Q: The target is minor tail protein U from Pasteurellaceae, with this sequence: MLIHNKIRQEVINFLSGEIEEVTYFHNGLPKILNLDDELPMIAVYLNGAEGQPVTIGNIEWEADLVILTYLPFHQGEAVLDELNEKINQAILFHDFDNFSLTADFNQSYDYEYDTENNAWVSSALTYRVRYQFQTLNHKENANV

The starting minibinder is: SDPFDELVEEAREFVEEFTEAFREGRLPEEGVRQDLIRMAQSLIERAEAEIEVLERAGDHKKAEKLERLKAYLQQRLAYLRSQ

Structure prediction before any mutation:
């Protein structure tokens, strides 16, 4: 959905202004182990979007907004935790234009390690988000 | 003035003080930790009361924001108490 790209880009634009410790931002899931010189990185993606009709021509969607943070392996979990706290605080107070956070703040928090190459350590912050995507349910002219 | 705006502003002050107390892996002095615990407890209680007011008034967006703030404060309170 076109709205998903808007949401991901809005989050990236916001975090790039708030989180000075991170240089690289990826719209969507990053490719595995592509560039060692792209750390620290934040990637933003949406998962599990489900829609419910709320009014004529409007569908309310809910999805998981996932913020992935990758650091060099040797920096460890403590540095990730500090950075994720800063991300949480920035998101907590910000009013986004294209979506809203639900009442479930900081839905989950997971670590992952590059145990094969010891290149990176990562975390995933997951937020439940709500947004509307208007269907073209206005007076459409067939082939005009 | 507005209890919602006061709560949001005081929650921001808590966040700033919490962040400074734990900056660069530091552990806060016991007096600072206890002050943070008291701030978080007070803010949670006031947020719960204001959420009920906002929901009764039909202001669901403000109520949801206070629910998020409350959830954050509860997590940090638990962390502070585990130190």
């Amino acid at each position: 959905m076109l709205i998903h790209n808007k949401i991901r880009q809005e989050v990236i634009n916001f975090l790039s202004g708030e989180i000075e410790e991170v240089t690289y931002f990826h719209n969507g899931l990053p490719k595995i182990l592509n560039l060692d010189d792209e750390l620290p990185m934040i990637a933003v993606y949406l998962n599990g979007a489900e829609g419910q009709p709320v009014t004529i021509g409007n569908i309310e969607w809910e999805a998981d907004l996932v913020i992935l943070t990758y650091l060099p392996f040797h920096q460890g979990e403590a540095v990730l935790d500090e950075l994720n706290e800063k991300i949480n605080q920035a998101i907590l107070f910000h009013d986004f234009d294209n979506f809203s956070l639900t009442a479930d703040f900081n839905q989950s928090y997971d670590y992952e390690y590059d145990t094969e190459n010891n290149a990176w350590v990562s975390s995933a912050l997951t937020y439940r988000v709500r947004y509307q995507f208007q269907t073209l349910n206005h007076k459409e002219n067939a082939n005009v | 003035s507005d209890p919602f705006d006061e709560l949001v502003e005081e929650a921001r002050e808590f966040v700033e003080e919490f962040t400074e107390a734990f900056r660069e892996g530091r552990l806060p002095e016991e007096g600072v930790r206890q002050d943070l615990i008291r701030m978080a407890q007070s803010l949670i209680e006031r947020a719960e009361a204001e959420i009920e007011v906002l929901e009764r008034a039909g202001d669901h967006k403000k109520a949801e924001k206070l629910e998020r703030l409350k959830a954050y404060l509860q997590q940090r309170l638990a962390y502070l108490r585990s130190q």

A: All structures and changes in binding described here are a computational model's predictions, not measurements.

Q: The binder's T19, in helix 1, hydrogen-bonds to the target's Q89. What does T19S do?

A: It is predicted to be neutral and is not kept. Serine makes the same hydrogen bond, so threonine's extra methyl group seems to matter little.

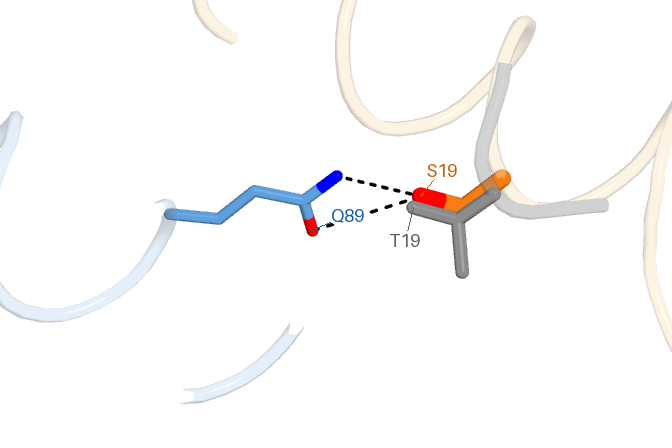
T19S beside the target's Q89, with the old side chain in gray, the new one in orange and target residues in blue. These views use one predicted model apiece and draw its polar contacts as dashes; the text goes by what most predictions agree on, which may be fewer bonds.

Q: In helix 3, E64 forms a salt bridge with the target's R130, and R76 forms one with its E85. What about E64N with R76K?

A: The pair is a predicted gain and becomes the best design so far. K76 keeps the bridge to E85, while N64 gives up R130 and only grazes the target's A103. The R130 bridge looks dispensable, but the contacts don't explain the gain or show which substitution supplies it.

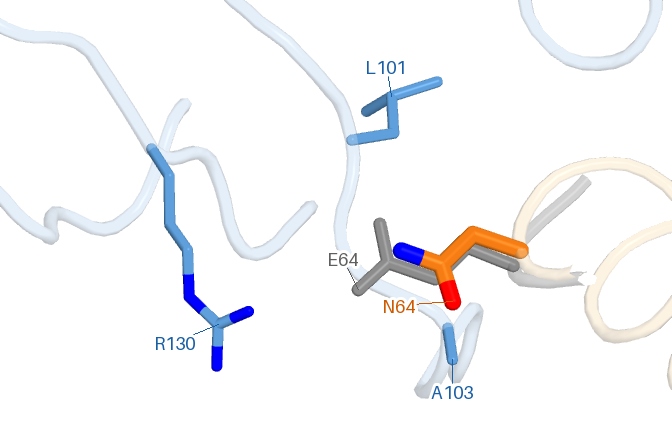
E64N with the target's L101, A103 and R130.

Q: The binder's A11 rests against the target's F93, and its L69 against L92 and F93. How do A11R and L69K fare together?

A: The variant scores far below the best design so far, and the model cannot place it reliably on the target. Both substitutions bring long, charged side chains to a hydrophobic patch, where shedding water is probably costly.

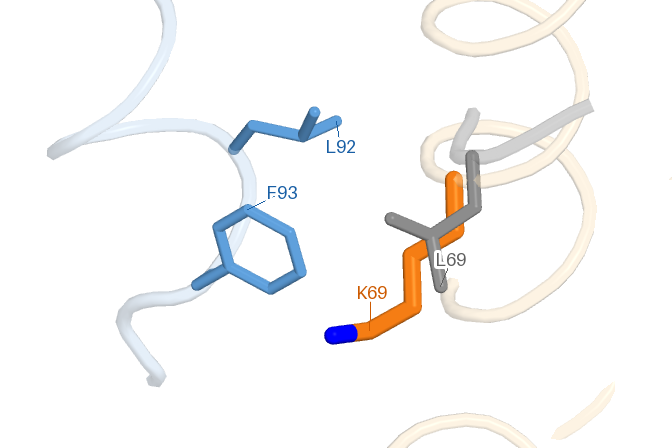
L69K laid onto the earlier design's pose, with the target's L92 and F93.

Q: R68, in helix 3, hydrogen-bonds to the backbone of the target's L101 and lies against L101, T102, A103 and F105. What happens with R68P?

A: It is predicted to be deleterious. Proline still touches L101 and F105, but the hydrogen bond is gone, and the binder's K65 stops packing against the target's F93. Proline has no donor to offer the target's loop and may also strain the helix.

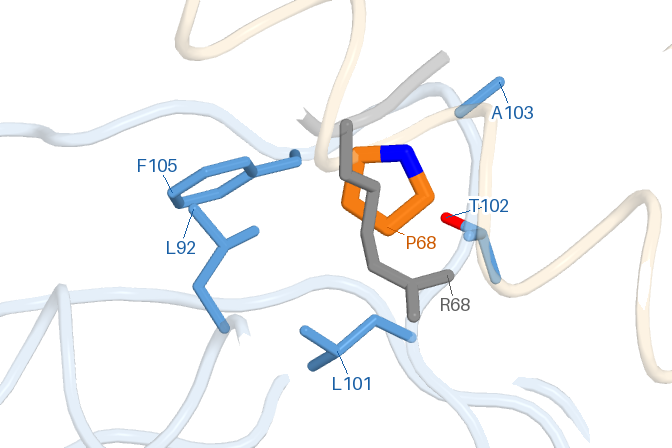
R68P with the target's L92, L101, T102, A103 and F105.

Q: The binder's R12 also lies against the target's F93, which L69 touches along with L92. What about R12Y with L69F?

A: This is a large predicted loss, with no dependable bound arrangement. Adding both aromatic rings may crowd F93, though either substitution could be responsible.

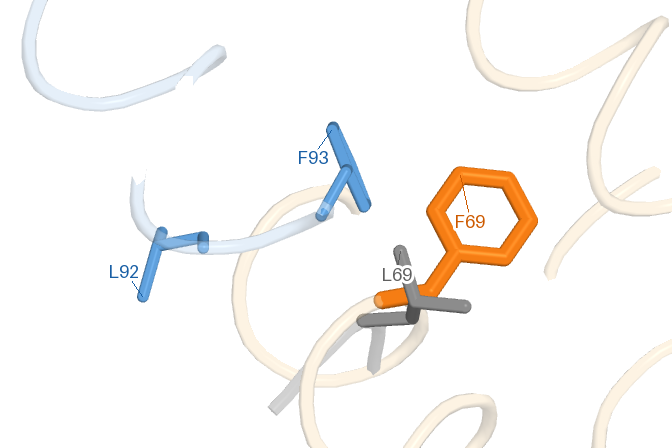
L69F with the target's L92 and F93.

Q: E67 touches the target's A103, and its neighbor R68 holds the loop around L101. What if their charges are swapped, with E67R and R68D?

A: By the model, the variant is far less likely to bind. R67 still touches A103, but D68 loses the hydrogen bond and only skims the target. The binder's K65 also comes off the target's F93, moving its hydrogen bond to the backbone of L92. Aspartate is probably too short, and cannot donate as arginine does, although R67 may contribute too.

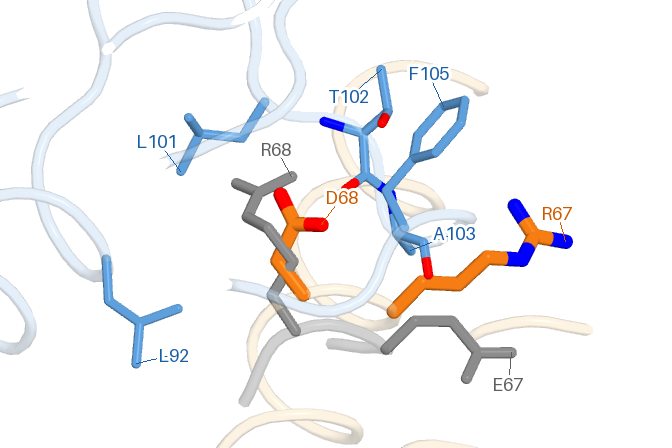
R68D and E67R with the target's L92, L101, T102, A103 and F105.

Q: Back at T19, which hydrogen-bonds to the target's Q89, what does T19N do?

A: It is predicted to be beneficial and joins the best design so far. Asparagine bonds to Q89 just as threonine and serine do, so the contacts alone don't explain the gain. Its amide may meet the glutamine at a better distance or angle.

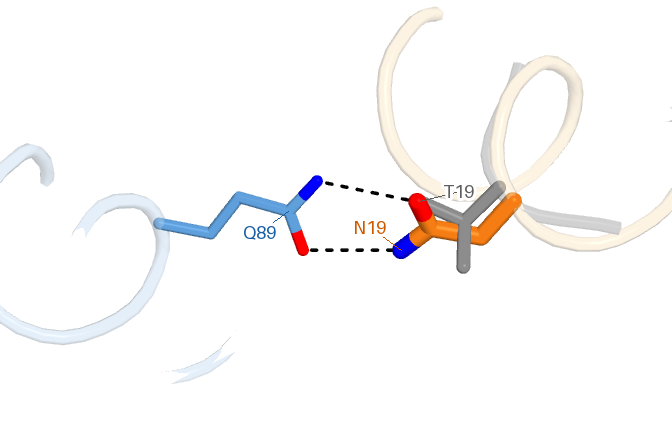
T19N with the target's Q89.

Q: L69 sits against the target's L92 and F93, and K76 pairs with its E85. How does L69F with K76Q fare?

A: It scores below the best design so far. F69 keeps leucine's partners, while Q76 loses the salt bridge and hardly reaches E85. The missing charge is a plausible cause, but a poorer fit of the ring is possible too. Since L69F allows a defined complex here, R12Y probably played a part in the earlier loss.

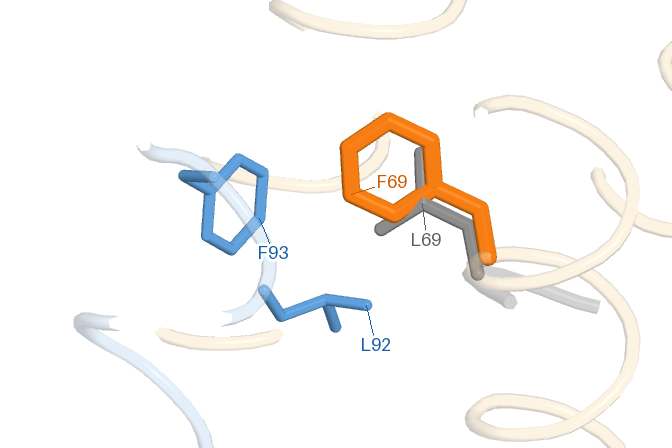
L69F with the target's L92 and F93.

Q: Q41, in helix 2, has no lasting contact with the target, and A71, in helix 3, touches its F105. What about Q41E with A71H?

A: The model sees no real change, and the pair is set aside. E41 stays clear of the target, H71 rests on F105, and the binder's Q75 now touches F105 too. That extra contact apparently adds little.

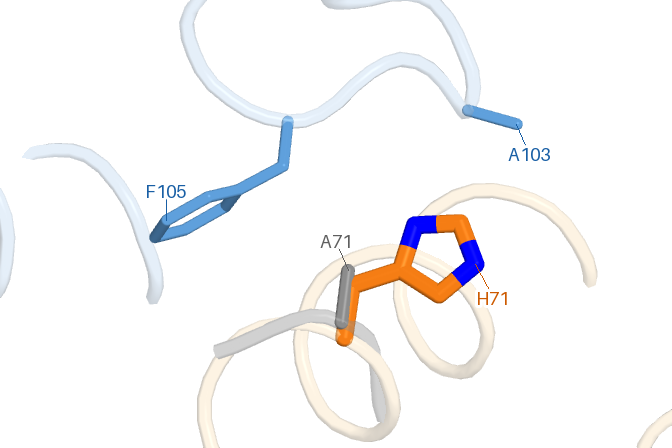
A71H with the target's A103 and F105.

Q: R12 lies against the target's F93, and K76 bridges to its E85. What do R12E and K76M do?

A: They bring a large predicted loss. E12 still touches F93, but M76 makes only glancing contact with E85. As with glutamine, removing the charge at 76 accompanies a loss. Glutamate may also suit the aromatic ring less well than arginine, and the two effects cannot be separated.

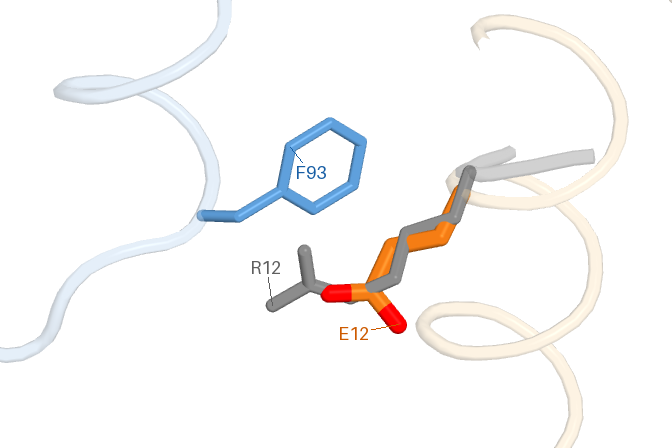
R12E with the target's F93.

Q: And A71H alone, where alanine touches the target's F105?

A: It is predicted to be neutral, so alanine stays. Histidine touches the same residue, suggesting that this position has room for a ring but gains nothing from it.

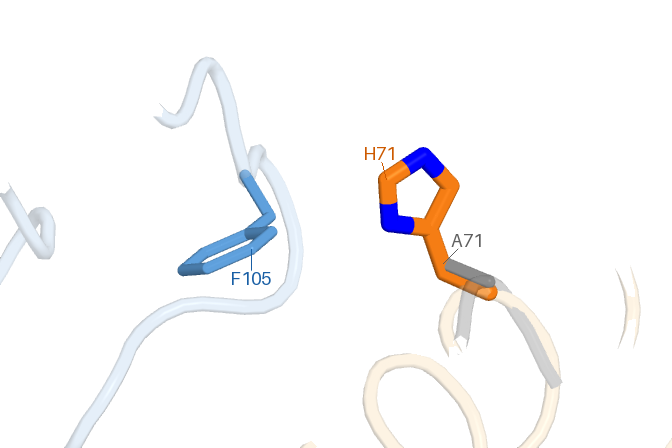
A71H with the target's F105.

Q: V15, in helix 1, nestles against the target's Q89 and F93, while R68 bonds to its L101 backbone and touches A103 and F105. What about V15I with R68G?

A: The variant is much less likely to bind, by the model, which finds no convincing placement for it. Glycine removes the whole side chain that holds the loop and tends to loosen a helix. That seems the likelier cause, though isoleucine's added bulk is not tested alone.

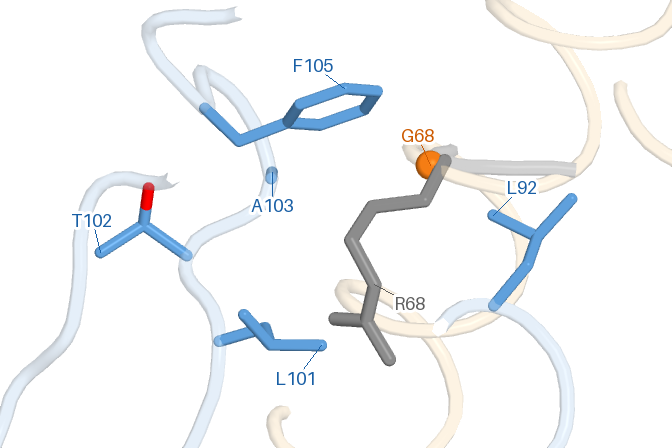
R68G laid onto the earlier design's pose, with the target's L92, L101, T102, A103 and F105.

Q: Y72, in helix 3, hydrogen-bonds to the target's E85 and Q89 and lies against Q89 and L92, and L69 covers L92 and F93. What happens with L69E and Y72I?

A: The pair is predicted to be strongly deleterious, and the binder's position becomes uncertain. Glutamate would put a charge on the hydrophobic patch, and isoleucine has neither tyrosine's reach nor its hydroxyl. Either could undermine the interface.

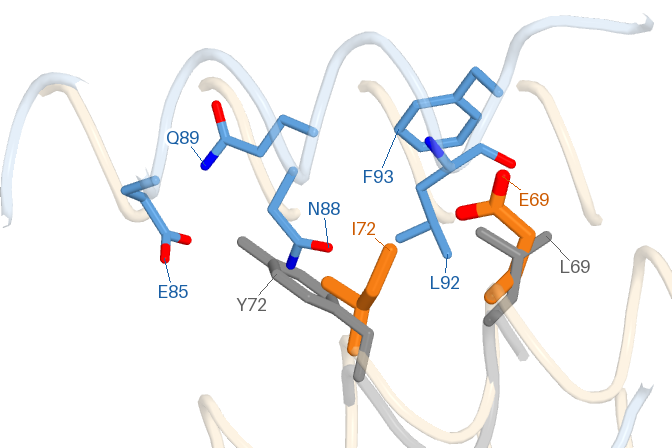
Y72I and L69E laid onto the earlier design's pose, with the target's E85, N88, Q89, L92 and F93.

Q: V15 and L69 both touch the target's F93, along with Q89 and L92 respectively. How do V15Q and L69R fare?

A: They score far below the best design so far, without a trustworthy model of the complex. Both replace hydrophobic side chains with polar ones. Every variant with a charge at 69 fares this way, which suggests the patch needs nonpolar cover, although each carries a second substitution.

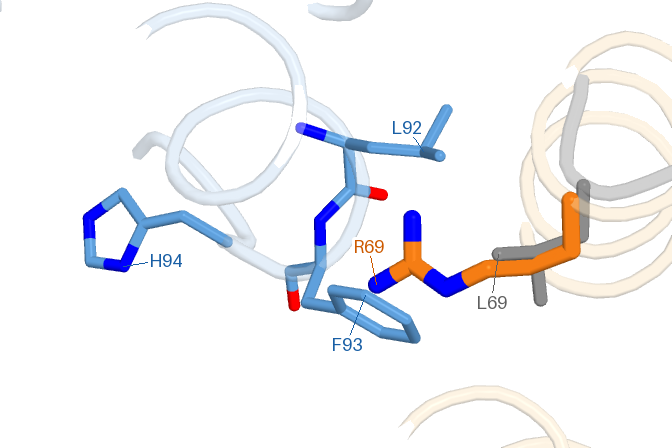
L69R laid onto the earlier design's pose, with the target's L92, F93 and H94.

Q: E48, in helix 2, makes no consistent contact with the target. What does E48N do?

A: The prediction is essentially unchanged, and it is not carried forward. N48 also stays away from the target. The binder's Q75 picks up a contact with the target's F105, again with no evident benefit.

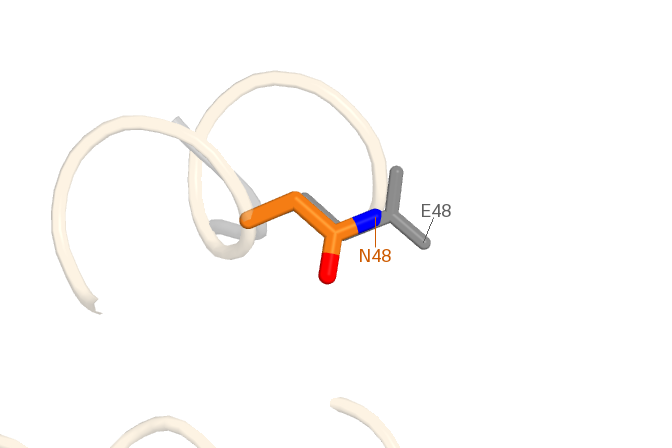
E48N, with no target residue close enough to be drawn.

Q: Neither E9, in helix 1, nor Q41 stays in touch with the target. What about E9A with Q41E?

A: The variant scores level with the best design so far, which stands. Neither new side chain engages the target, which probably explains why the altered charges matter so little.

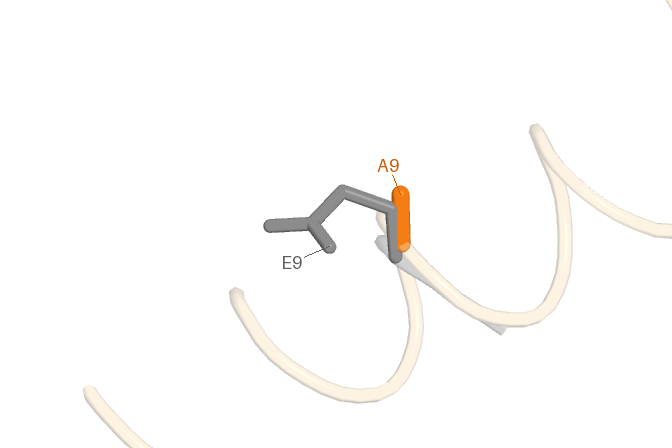
E9A, with no target residue close enough to be drawn.

Q: R68 bonds to the target's L101 backbone and touches L101, A103 and F105. What does R68V do?

A: It is a predicted loss. Valine touches L101 and T102 but cannot make the hydrogen bond, and the interface shifts. The binder's N64 leaves A103 to bond to the L101 backbone, and its R23 pairs with the target's E82, while its N19 loses Q89 and its F22 loses E82. As with proline, nonpolar contact seems unable to replace arginine's reach and bonding.

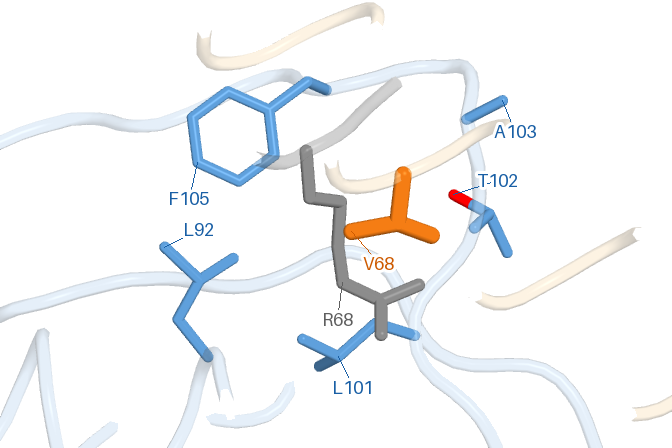
R68V with the target's L92, L101, T102, A103 and F105.

Q: F22, in helix 1, lies against the target's E82, and E67 against its A103. What about F22R with E67I?

A: The variant is more likely to bind, by the model, and both substitutions are kept. R22 forms a salt bridge with E82, and I67 rests on A103. Each looks a better chemical match, a positive charge for a carboxylate and a hydrocarbon for a methyl group, but their shares of the gain are unknown.

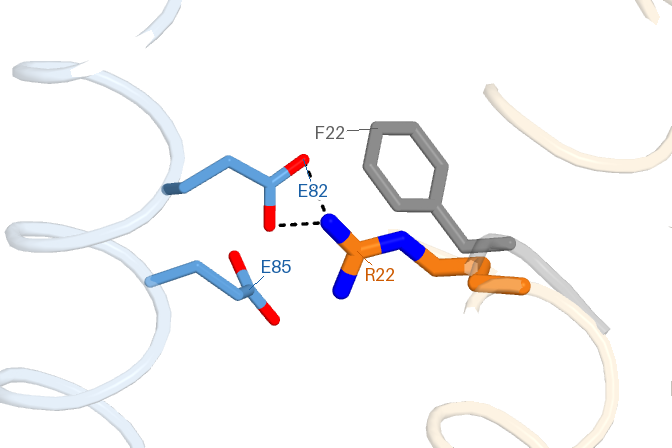
F22R with the target's E82 and E85.

Q: Which design is best overall?

A: That variant, which carries T19N, F22R, E64N, E67I and R76K. It scores far above the start, and the model is confident of its interface. Its sequence is: SDPFDELVEEAREFVEEFNEARREGRLPEEGVRQDLIRMAQSLIERAEAEIEVLERAGDHKKANKLIRLKAYLQQKLAYLRSQ

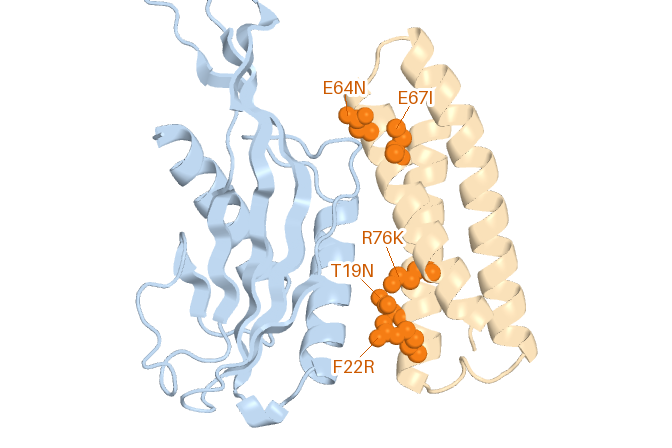
The whole final complex, with the target in pale blue, the binder in pale orange and side chains that differ from the start as orange spheres.

Q: What does this target want from a binder?

A: The predictions favor close nonpolar cover for the target's L92 and F93, supplied by the binder's L69 with V8, A11, V15 and the long side chain of R12. Beside them, the binder's K65 bonds to the F93 backbone and pairs with the target's D95. Position 68 favors arginine, which reaches the backbone of the target's L101 and T102 and lies against F105.

Along the target's helix, the model favors polar partners: asparagine at 19 for Q89, tyrosine at 72 for E85 and Q89, and positive charges at 22 and 76 for E82 and E85. Isoleucine at 67 appears to suit the target's A103. Much of this rests on paired substitutions, so individual contributions are uncertain.

The changes tried at binder positions 9, 41, 48 and 71 make little predicted difference. The predictions argue against new charges or added bulk around the target's F93, shorter replacements for the binder's R68, and removing the positive charge at 76.